Target, a helix-turn-helix protein from Burkholderiales: MTDSASRRPTLLQSAPDLGPVVRERRKSQSLRIDDAAGLLGVSVDLMSRLENGQGSVRLDKALAVLDGLGLTLMVLPKEHPWAREAASSSGSGSSGSPTVPPAVPKP

Starting design, a 94-residue minibinder: SRRARYYRFLARNLARFVRLVRRAIRQSGTEEGRENGKILPRAAVKNLRQNGVELEGVSVDDSFQATEAELRAFLRALRRALRAARRELRRAAR

Predicted complex (target, then binder):
């Protein structure tokens, strides 16, 4: 994934929200699920549970999968300006107001 | 045997990595392909290191740009490691 300034971060509100992020990233790299599991040193079952939002995946395993796919997690206080912006876009953005893409450069 | 299981696993993984890096080389002319070209070797090196394997003659540090030349050097190192793993498997399976 290119470090394009136009890419928006994904707000995770619950553990299952991580699943589609992982699946989309894997698919964008044209990786079959068994190839991804083999590359990342995890079982196909673990990859499947993670991608389908089944919450029986240990955090250290989930983080290792993200790292191996070139993804970064960012943990912010909810009052942080970036967190407020992301929550505003994701929580109520379907009301017809234009979504403001995050313009935050990567740290 | 334990040794045979280890080298069978290692050879399987190395063959997978060879296939994936060959695809990354074919895609290295696009920005998406260069992203894959940086990610896959880094993940593969981490995997191999966790299994006790260091690839000789290549480095996948922050200076790795996934140029075609760098990817081909990485592919050659993977192929050498795969051949070695297959030899050890044959010896262990005796």
């Amino acid at each position: 994934m290119t470090d394009s300034a136009s890419r928006r971060p994904t707000l995770l509100q619950s553990a299952p929200d991580l699943g589609p992020v992982v699946r989309e990233r894997r698919k964008s790299q044209s990786l079959r699920i068994d190839d991804a599991a083999g590359l990342l040193g995890v079982s196909v079952d673990l990859m499947s549970r993670l991608e389908n939002g089944q919450g029986s995946v240990r955090l250290d395993k989930a983080l290792a999968v993200l790292d191996g796919l070139g993804l970064t997690l960012m943990v912010l206080p909810k009052e942080h300006p970036w967190a407020r912006e992301a929550a505003s876009s994701s929580g109520s953005g379907s009301s017809g107001s234009p979504t403001v893409p995050p313009a935050v450069p990567k740290p | 045997s334990r040794r045979a299981r280890y080298y069978r696993f290692l050879a399987r993984n190395l063959a997978r990595f060879v296939r994936l890096v060959r695809r990354a080389i074919r895609q290295s002319g696009t920005e998406e392909g260069r992203e894959n070209g940086k990610i896959l070797p880094r993940a593969a090196v981490k995997n191999l290191r966790q299994n006790g394997v260091e690839l000789e003659g290549v480095s996948v540090d922050d200076s790795f740009q996934a140029t075609e030349a760098e990817l081909r050097a990485f592919l050659r190192a993977l192929r050498r490691a795969l051949r070695a793993a297959r030899r050890e498997l044959r010896r262990a399976a005796r």

The site on the target comprises Arg25, Ser28 to Arg32, Asp34, Asp35, Gly38, Leu39, Gly41 and Asp67 to Gly70, spread over helices and loops. The binder faces it with helices 1 and 2. Each variant carries replacements in the binder and is compared with the template, the best design up to that point. Every structure and binding effect described here is a computational prediction, not a measurement.

## Position 44

The Ala44→Ile variant is predicted to bind the target better. On helix 2, alanine only grazes target Leu39, whereas isoleucine rests against it, probably filling a hydrophobic gap. This variant becomes the template.

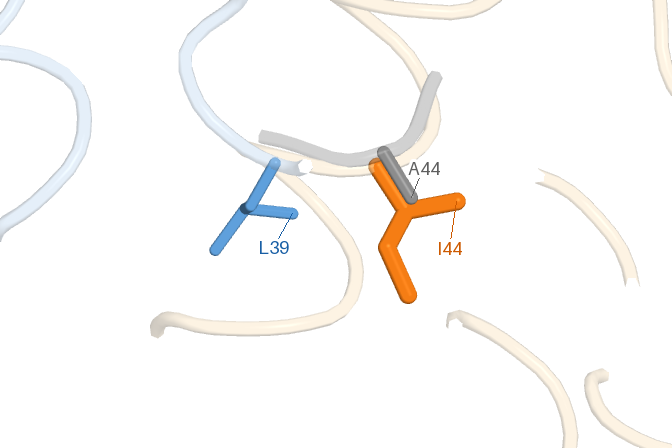
Ala44→Ile beside target Leu39, with the old side chain gray, the new one orange and the target blue. The close-ups each come from a single predicted structure, whose polar contacts are dashed; the text counts only contacts that most of the models share.

## Position 9

Judged against the template, the modelled hold of Phe9→His is neither firmer nor looser. Neither ring makes lasting contact with the target from this helix 1 position, and phenylalanine stays.

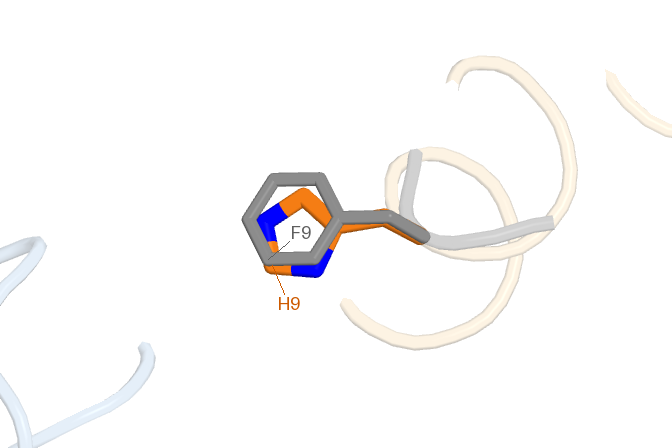
Phe9→His, with no target residue near enough to draw.

## Position 94

Arg94→Ala produces equivalent predicted binding. The binder's terminal loop residue lies away from the interface in both forms, so its charge seems dispensable. The template is unchanged.

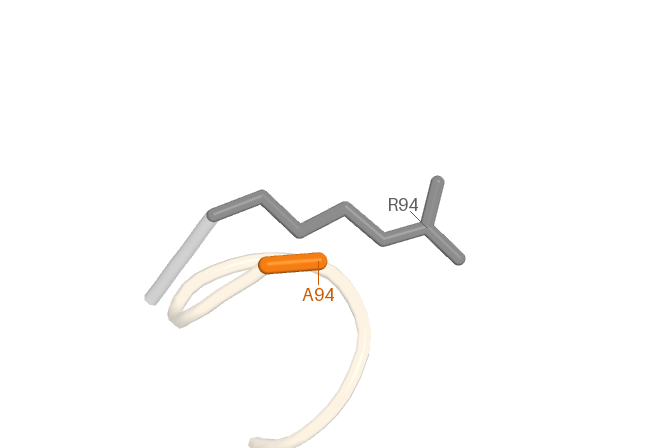
Arg94→Ala, with no target residue in range.

## Position 31

Glu31→Gln leaves computed affinity essentially as it is. The helix 2 glutamate brushes target Met1 and glutamine does not, suggesting that this contact matters little. Glutamate stays.

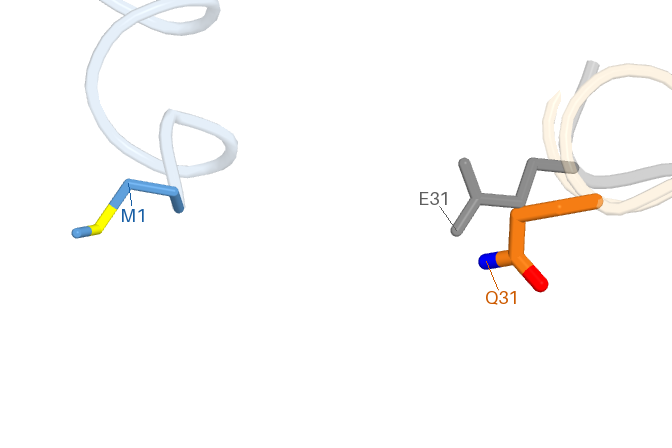
Glu31→Gln with target Met1.

## Positions 23, 41, 79 and 94

Together, Arg23→Gln, Pro41→Ala, Arg79→Glu and Arg94→Ala raise predicted affinity. On helix 1, glutamine keeps arginine's hydrogen bond to the target Ser30 backbone but no longer packs against that residue. The other positions make no stable target contact, so the contacts do not explain the gain.

Removing a proline may steady helix 2, and reduced positive charge may help, but only Arg94→Ala has been tried alone, to no clear effect. All four replacements enter the template.

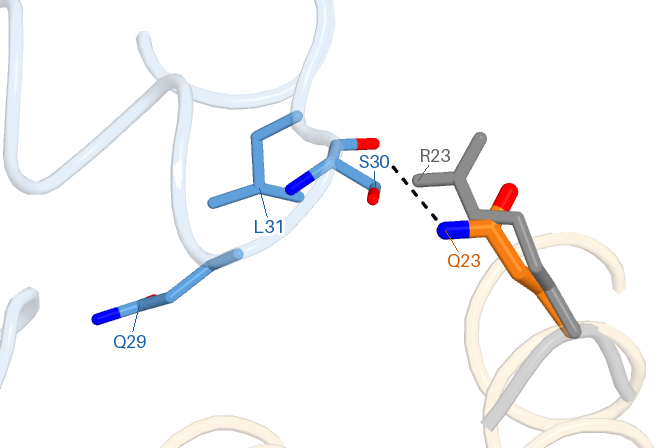
Arg23→Gln with target Gln29, Ser30 and Leu31.

## Positions 16, 19, 23 and 40

The variant with Arg16→Tyr, Arg19→Asn, Gln23→Glu and Leu40→Asp is expected to bind far less well and cannot be placed reliably on the target. In the template, both helix 1 arginines form salt bridges with target Asp35, and binder Leu40 lies against target Leu39. Removing those positive charges while bringing a carboxylate to a hydrophobic contact plausibly undermines both helices' grip. The template stands.

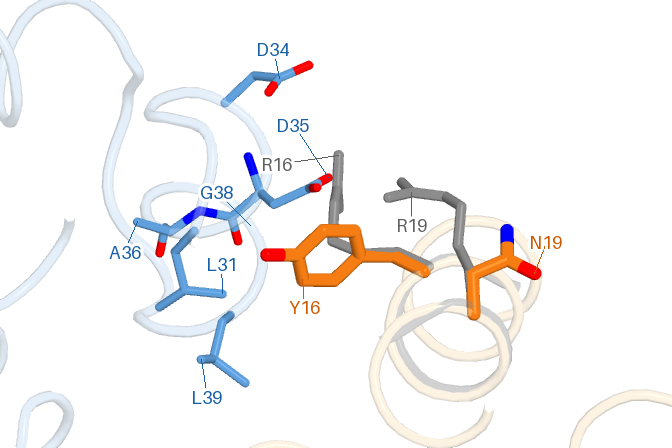
Arg16→Tyr and Arg19→Asn laid onto the template's pose, near target Leu31, Asp34, Asp35 and Gly38.

## Positions 13, 16, 23 and 43

With Asn13→Phe, Arg16→Asp, Gln23→Met and Ala43→Ile, the modelled hold is far looser. Binder Phe13 and Asp16 do not engage the target, and Met23 exchanges the hydrogen bond to target Ser30 for packing. Binder Ile43 adds target Leu40 to alanine's neighbours, Leu39 and Gly68. Turning a salt-bridge partner of target Asp35 into another acid is a likely cost, though untested alone. Nothing is retained.

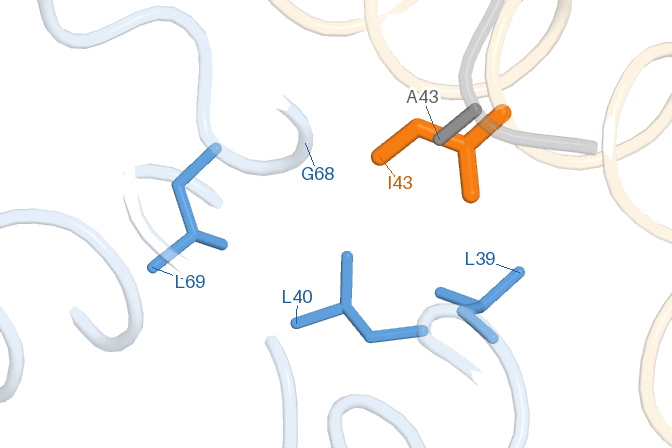
Ala43→Ile with target Leu39, Leu40, Gly68 and Leu69.

## Positions 39, 40, 43 and 47

Ile39→Trp, Leu40→Val, Ala43→Asn and Asn47→His, all on helix 2, produce much weaker predicted binding. Tryptophan meets target Gly70 instead of Gln29 and Leu69, and the shorter valine scarcely reaches target Leu39. Histidine loses Asn47's hydrogen bonds to the backbone of target Gly38 and Leu39. A new bond from binder Asn43 to the target Gly68 backbone apparently cannot compensate, and the template stands.

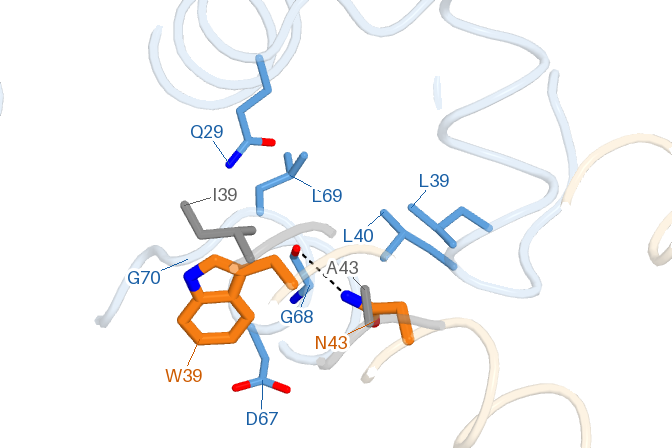
Ile39→Trp and Ala43→Asn with target Gln29, Leu39 and Asp67 to Gly70.

## Positions 13, 16, 17 and 36

Asn13→Tyr, Arg16→His, Phe17→Val and Asn36→Gln greatly weaken computed affinity, leaving the binding mode uncertain. Histidine is a poor substitute for arginine opposite target Asp35, and valine has less reach than phenylalanine toward target Leu39. Lengthening binder Asn36 could also upset its hydrogen bond to the target Ser28 backbone. The variant is discarded.

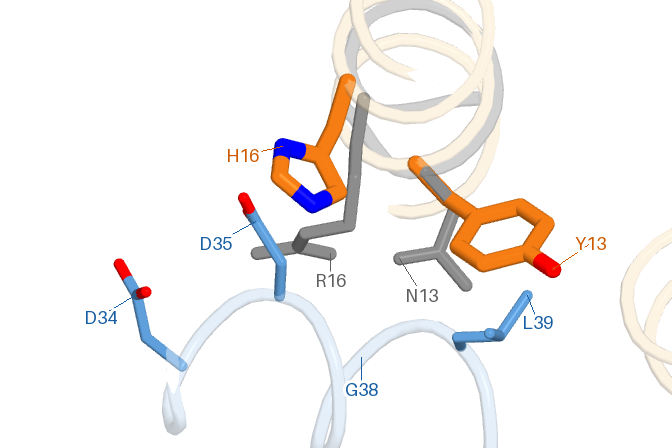
Arg16→His and Asn13→Tyr laid onto the template's pose, near target Asp34, Asp35, Gly38 and Leu39.

## Positions 16, 17, 19 and 46

Relative to the template, Arg16→Gly, Phe17→Leu, Arg19→Ile and Lys46→Arg sharply lower predicted affinity. Both salt bridges to target Asp35 disappear, and binder Leu17 only skims target Leu39. Binder Arg46 preserves lysine's salt bridge to target Asp67, so the damage probably lies on helix 1. None is carried forward.

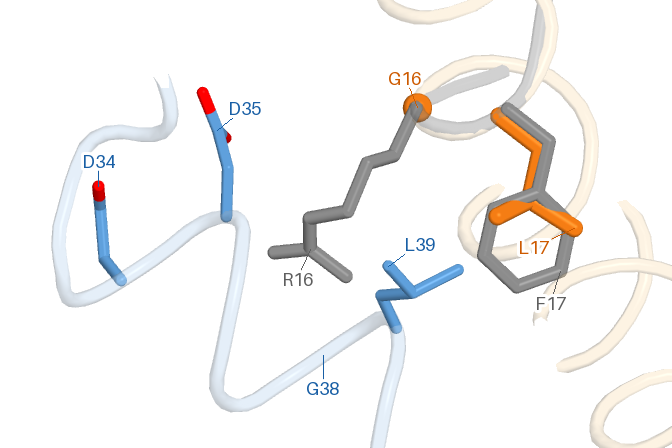
Arg16→Gly and Phe17→Leu with target Asp34, Asp35, Gly38 and Leu39.

## Position 39

The variant with Ile39→Trp alone is expected to bind less well. Tryptophan keeps target Gln29 and Leu69, reaches Leu31 and Leu39, and hydrogen-bonds to the Gly68 backbone. However, binder Leu40 and Ile44 lose target Leu39, and binder Asn36 loses its bond to target Ser28. The large ring seems to gain contacts at its neighbours' expense, and isoleucine stays.

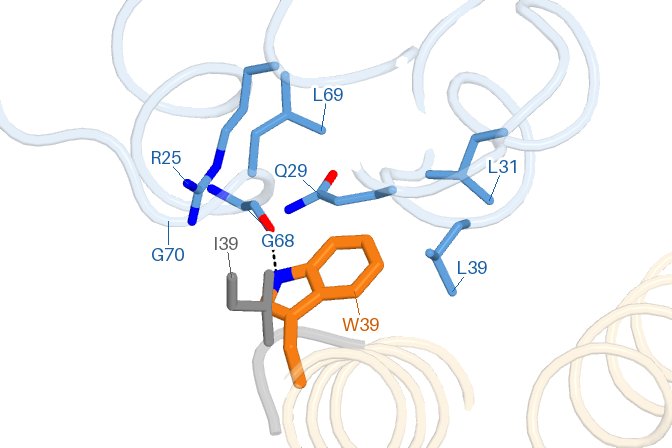
Ile39→Trp with target Gln29, Leu31, Leu39, Gly68 and Leu69.

## Positions 17, 19, 20 and 27

With Phe17→Ser, Arg19→Asp, Leu20→Met and Gln27→Phe, the modelled hold is much looser. Serine gives up target Leu39, and aspartate gives up the salt bridge to target Asp35. Methionine keeps leucine's contacts with target Leu31 and Asp35 and extends to Leu39, while binder position 27 remains marginal. Binder Gln23 and Leu40 also lose their partners, suggesting a wider disturbance. The template stands.

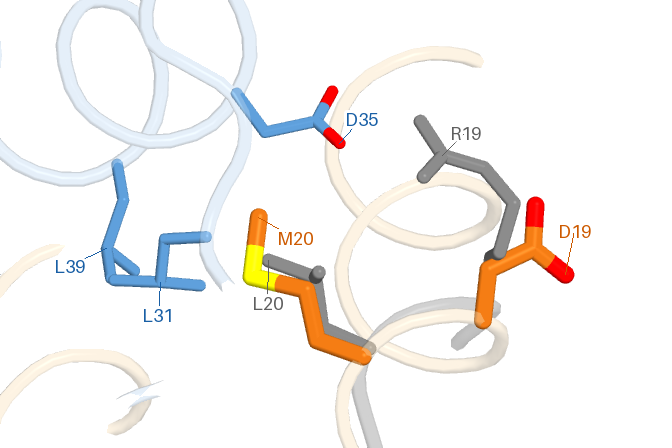
Leu20→Met and Arg19→Asp with target Leu31, Asp35 and Leu39.

## Positions 16, 17, 20 and 32

Arg16→Tyr, Phe17→Thr, Leu20→Gln and Glu32→Lys produce far weaker predicted binding, with no dependable placement. Polar residues now occupy the positions that covered target Leu31 and Leu39, and binder residue 16 cannot offset the charge of target Asp35. These losses probably matter more than binder Glu32's faint contact with target Ser28. The variant is set aside.

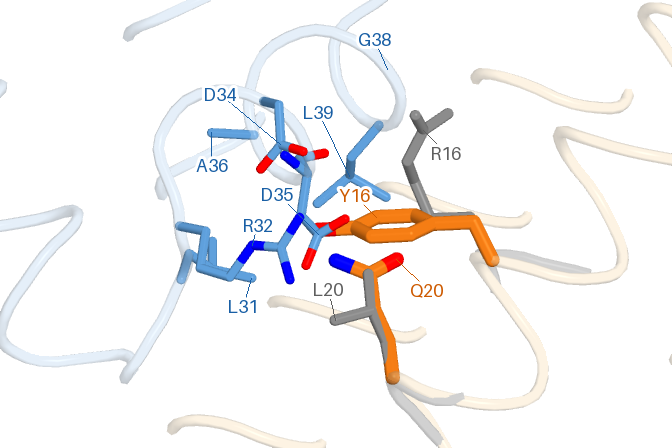
Arg16→Tyr and Leu20→Gln laid onto the template's pose, near target Leu31, Asp35, Gly38 and Leu39.

## Positions 20, 32, 40 and 46

Leu20→Phe, Glu32→Arg, Leu40→His and Lys46→Arg severely weaken computed affinity. Phenylalanine extends to target Leu39, but histidine leaves it for target Leu31 and a hydrogen bond with Gln29. Binder Arg32 is out of contact, and Arg46 keeps the bridge to target Asp67. Binder Ile44 also loses target Leu39, and Gln23 its hydrogen bond, so the new rings may disturb the fit. None is kept.

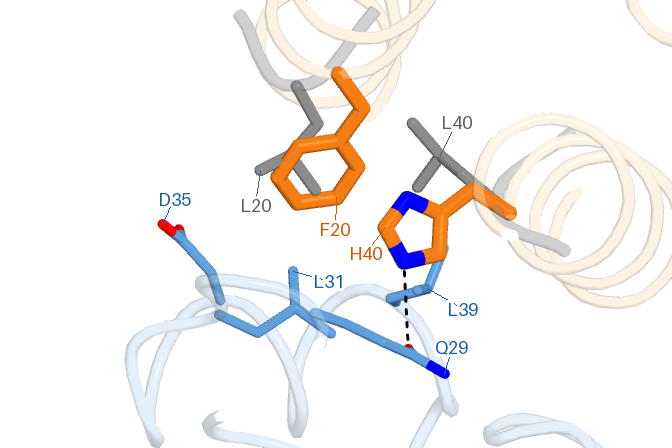
Leu20→Phe and Leu40→His with target Gln29, Leu31, Asp35 and Leu39.

## Position 44 again

With the template as baseline, Ile44→Trp greatly lowers predicted affinity. Tryptophan still contacts target Leu39, but binder Leu40 shifts from that residue to target Leu31, and binder Gln27 gains a hydrogen bond to target Ser30. Isoleucine stays: the space appears to suit more bulk than alanine but less than tryptophan.

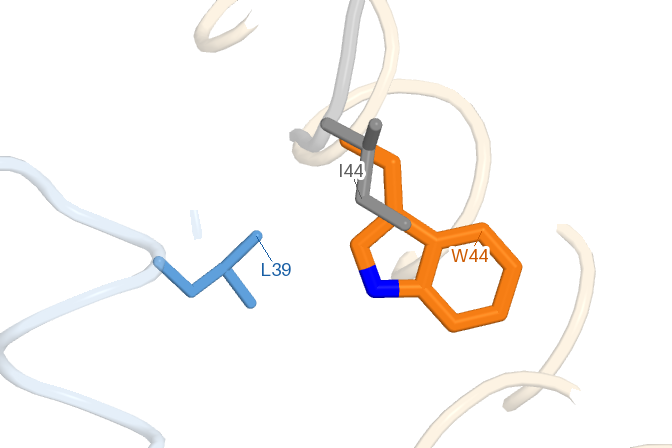
Ile44→Trp with target Leu39.

## Threonine at position 39

The Ile39→Thr variant is expected to bind about as well as the template. Threonine loses target Gln29 but keeps Leu69, suggesting that a compact, β-branched side chain suffices here even when partly polar. The template keeps isoleucine.

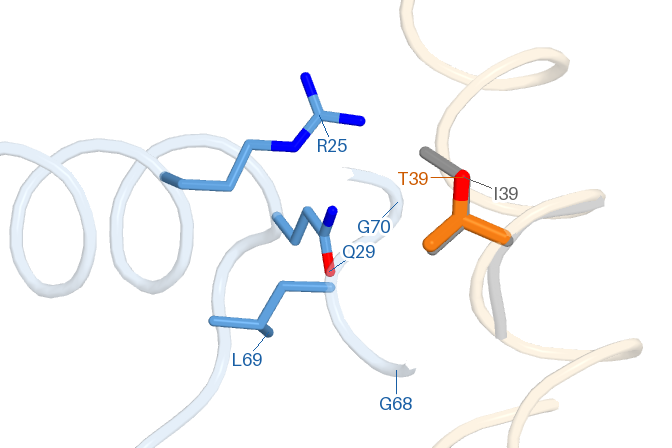
Ile39→Thr with target Arg25, Gln29 and Gly68 to Gly70.

## Histidine at position 39

The modelled hold of Ile39→His is looser than the template's. Histidine hydrogen-bonds to target Arg25 and meets Gly70, but abandons Gln29 and Leu69. Like tryptophan, it suggests that a ring fits here less well than a compact side chain, and it is not adopted.

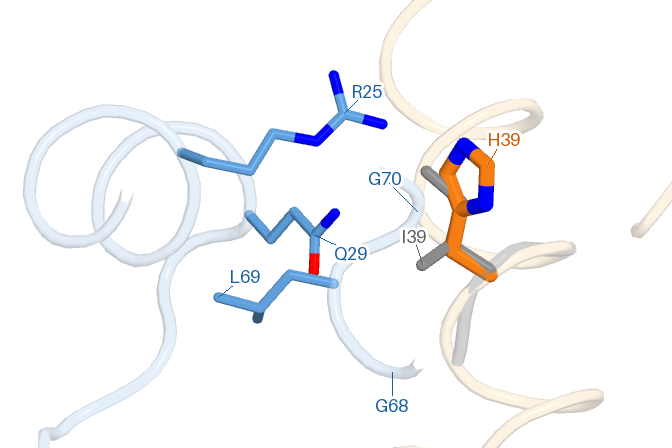
Ile39→His with target Arg25, Gln29 and Gly68 to Gly70.

## Positions 17, 19, 40 and 47

Phe17→Ile, Arg19→Met, Leu40→Gly and Asn47→Thr produce much weaker predicted binding and no trustworthy arrangement of the complex. Three of the original residues surround target Leu39, so shrinking them together probably leaves it poorly covered. Methionine, meanwhile, cannot form a salt bridge with target Asp35. The template stands.

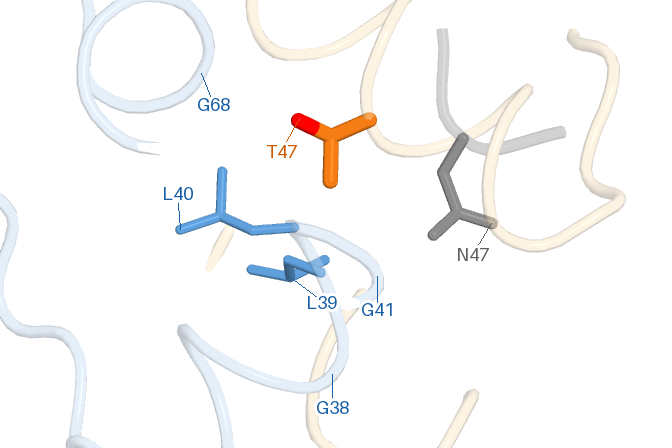
Asn47→Thr with target Gly38 to Gly41 and Gly68.

## Positions 17, 19, 20 and 43

Phe17→Tyr, Arg19→Met, Leu20→Gln and Ala43→Lys greatly weaken computed affinity, and the binder's position is unresolved. Polar groups arrive opposite target Leu31 and Leu39, and a charge that paired with target Asp35 is removed. Lysine may also be too long for alanine's place against target Leu39 and Gly68. The variant is discarded.

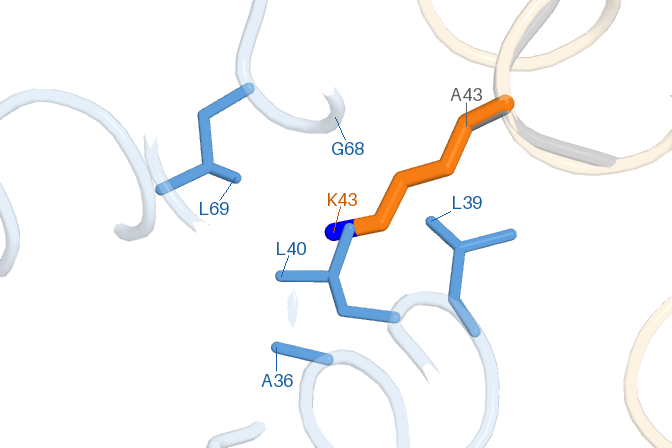
Ala43→Lys laid onto the template's pose, near target Leu39, Leu40, Gly68 and Leu69.

## What the target wants

The best design carries Arg23→Gln, Pro41→Ala, Ala44→Ile, Arg79→Glu and Arg94→Ala. It is predicted to bind far better than the starting design, through a confidently modelled interface.

Its sequence is: SRRARYYRFLARNLARFVRLVRQAIRQSGTEEGRENGKILARAIVKNLRQNGVELEGVSVDDSFQATEAELRAFLRALERALRAARRELRRAAA

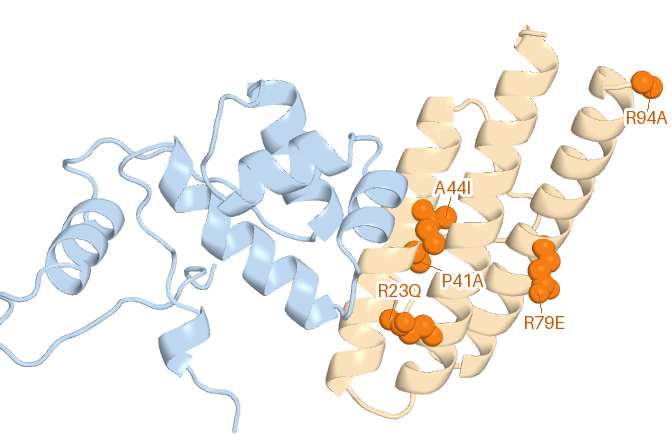
The final complex, with the target pale blue, the binder pale orange and side chains that differ from the start as orange spheres.

The predictions favor a close-fitting hydrophobic surround for target Leu39, formed by binder Phe17, Leu40, a small Ala43 and a medium-sized Ile44, with Leu20 covering target Leu31. Binder position 39 does best with a compact residue, isoleucine or threonine, against target Leu69.

Around this core, the favored design pairs binder Arg16 and Arg19 with target Asp35, although Arg19 also lies near the like charge of target Arg32, and binder Lys46 with target Asp67. Binder Gln23, Asn36 and Asn47 offer amides to the target backbone at Ser30, Ser28 and Gly38–Leu39, respectively. Evidence is clearest for binder positions 39 and 44, since the other interface residues change only in combination.

The predictions argue against tryptophan at binder position 44, tryptophan or histidine at 39, and combinations that remove positive charge opposite target Asp35 or make the hydrophobic core smaller or more polar. Added contacts appear to be worth little when they displace those already around target Leu39.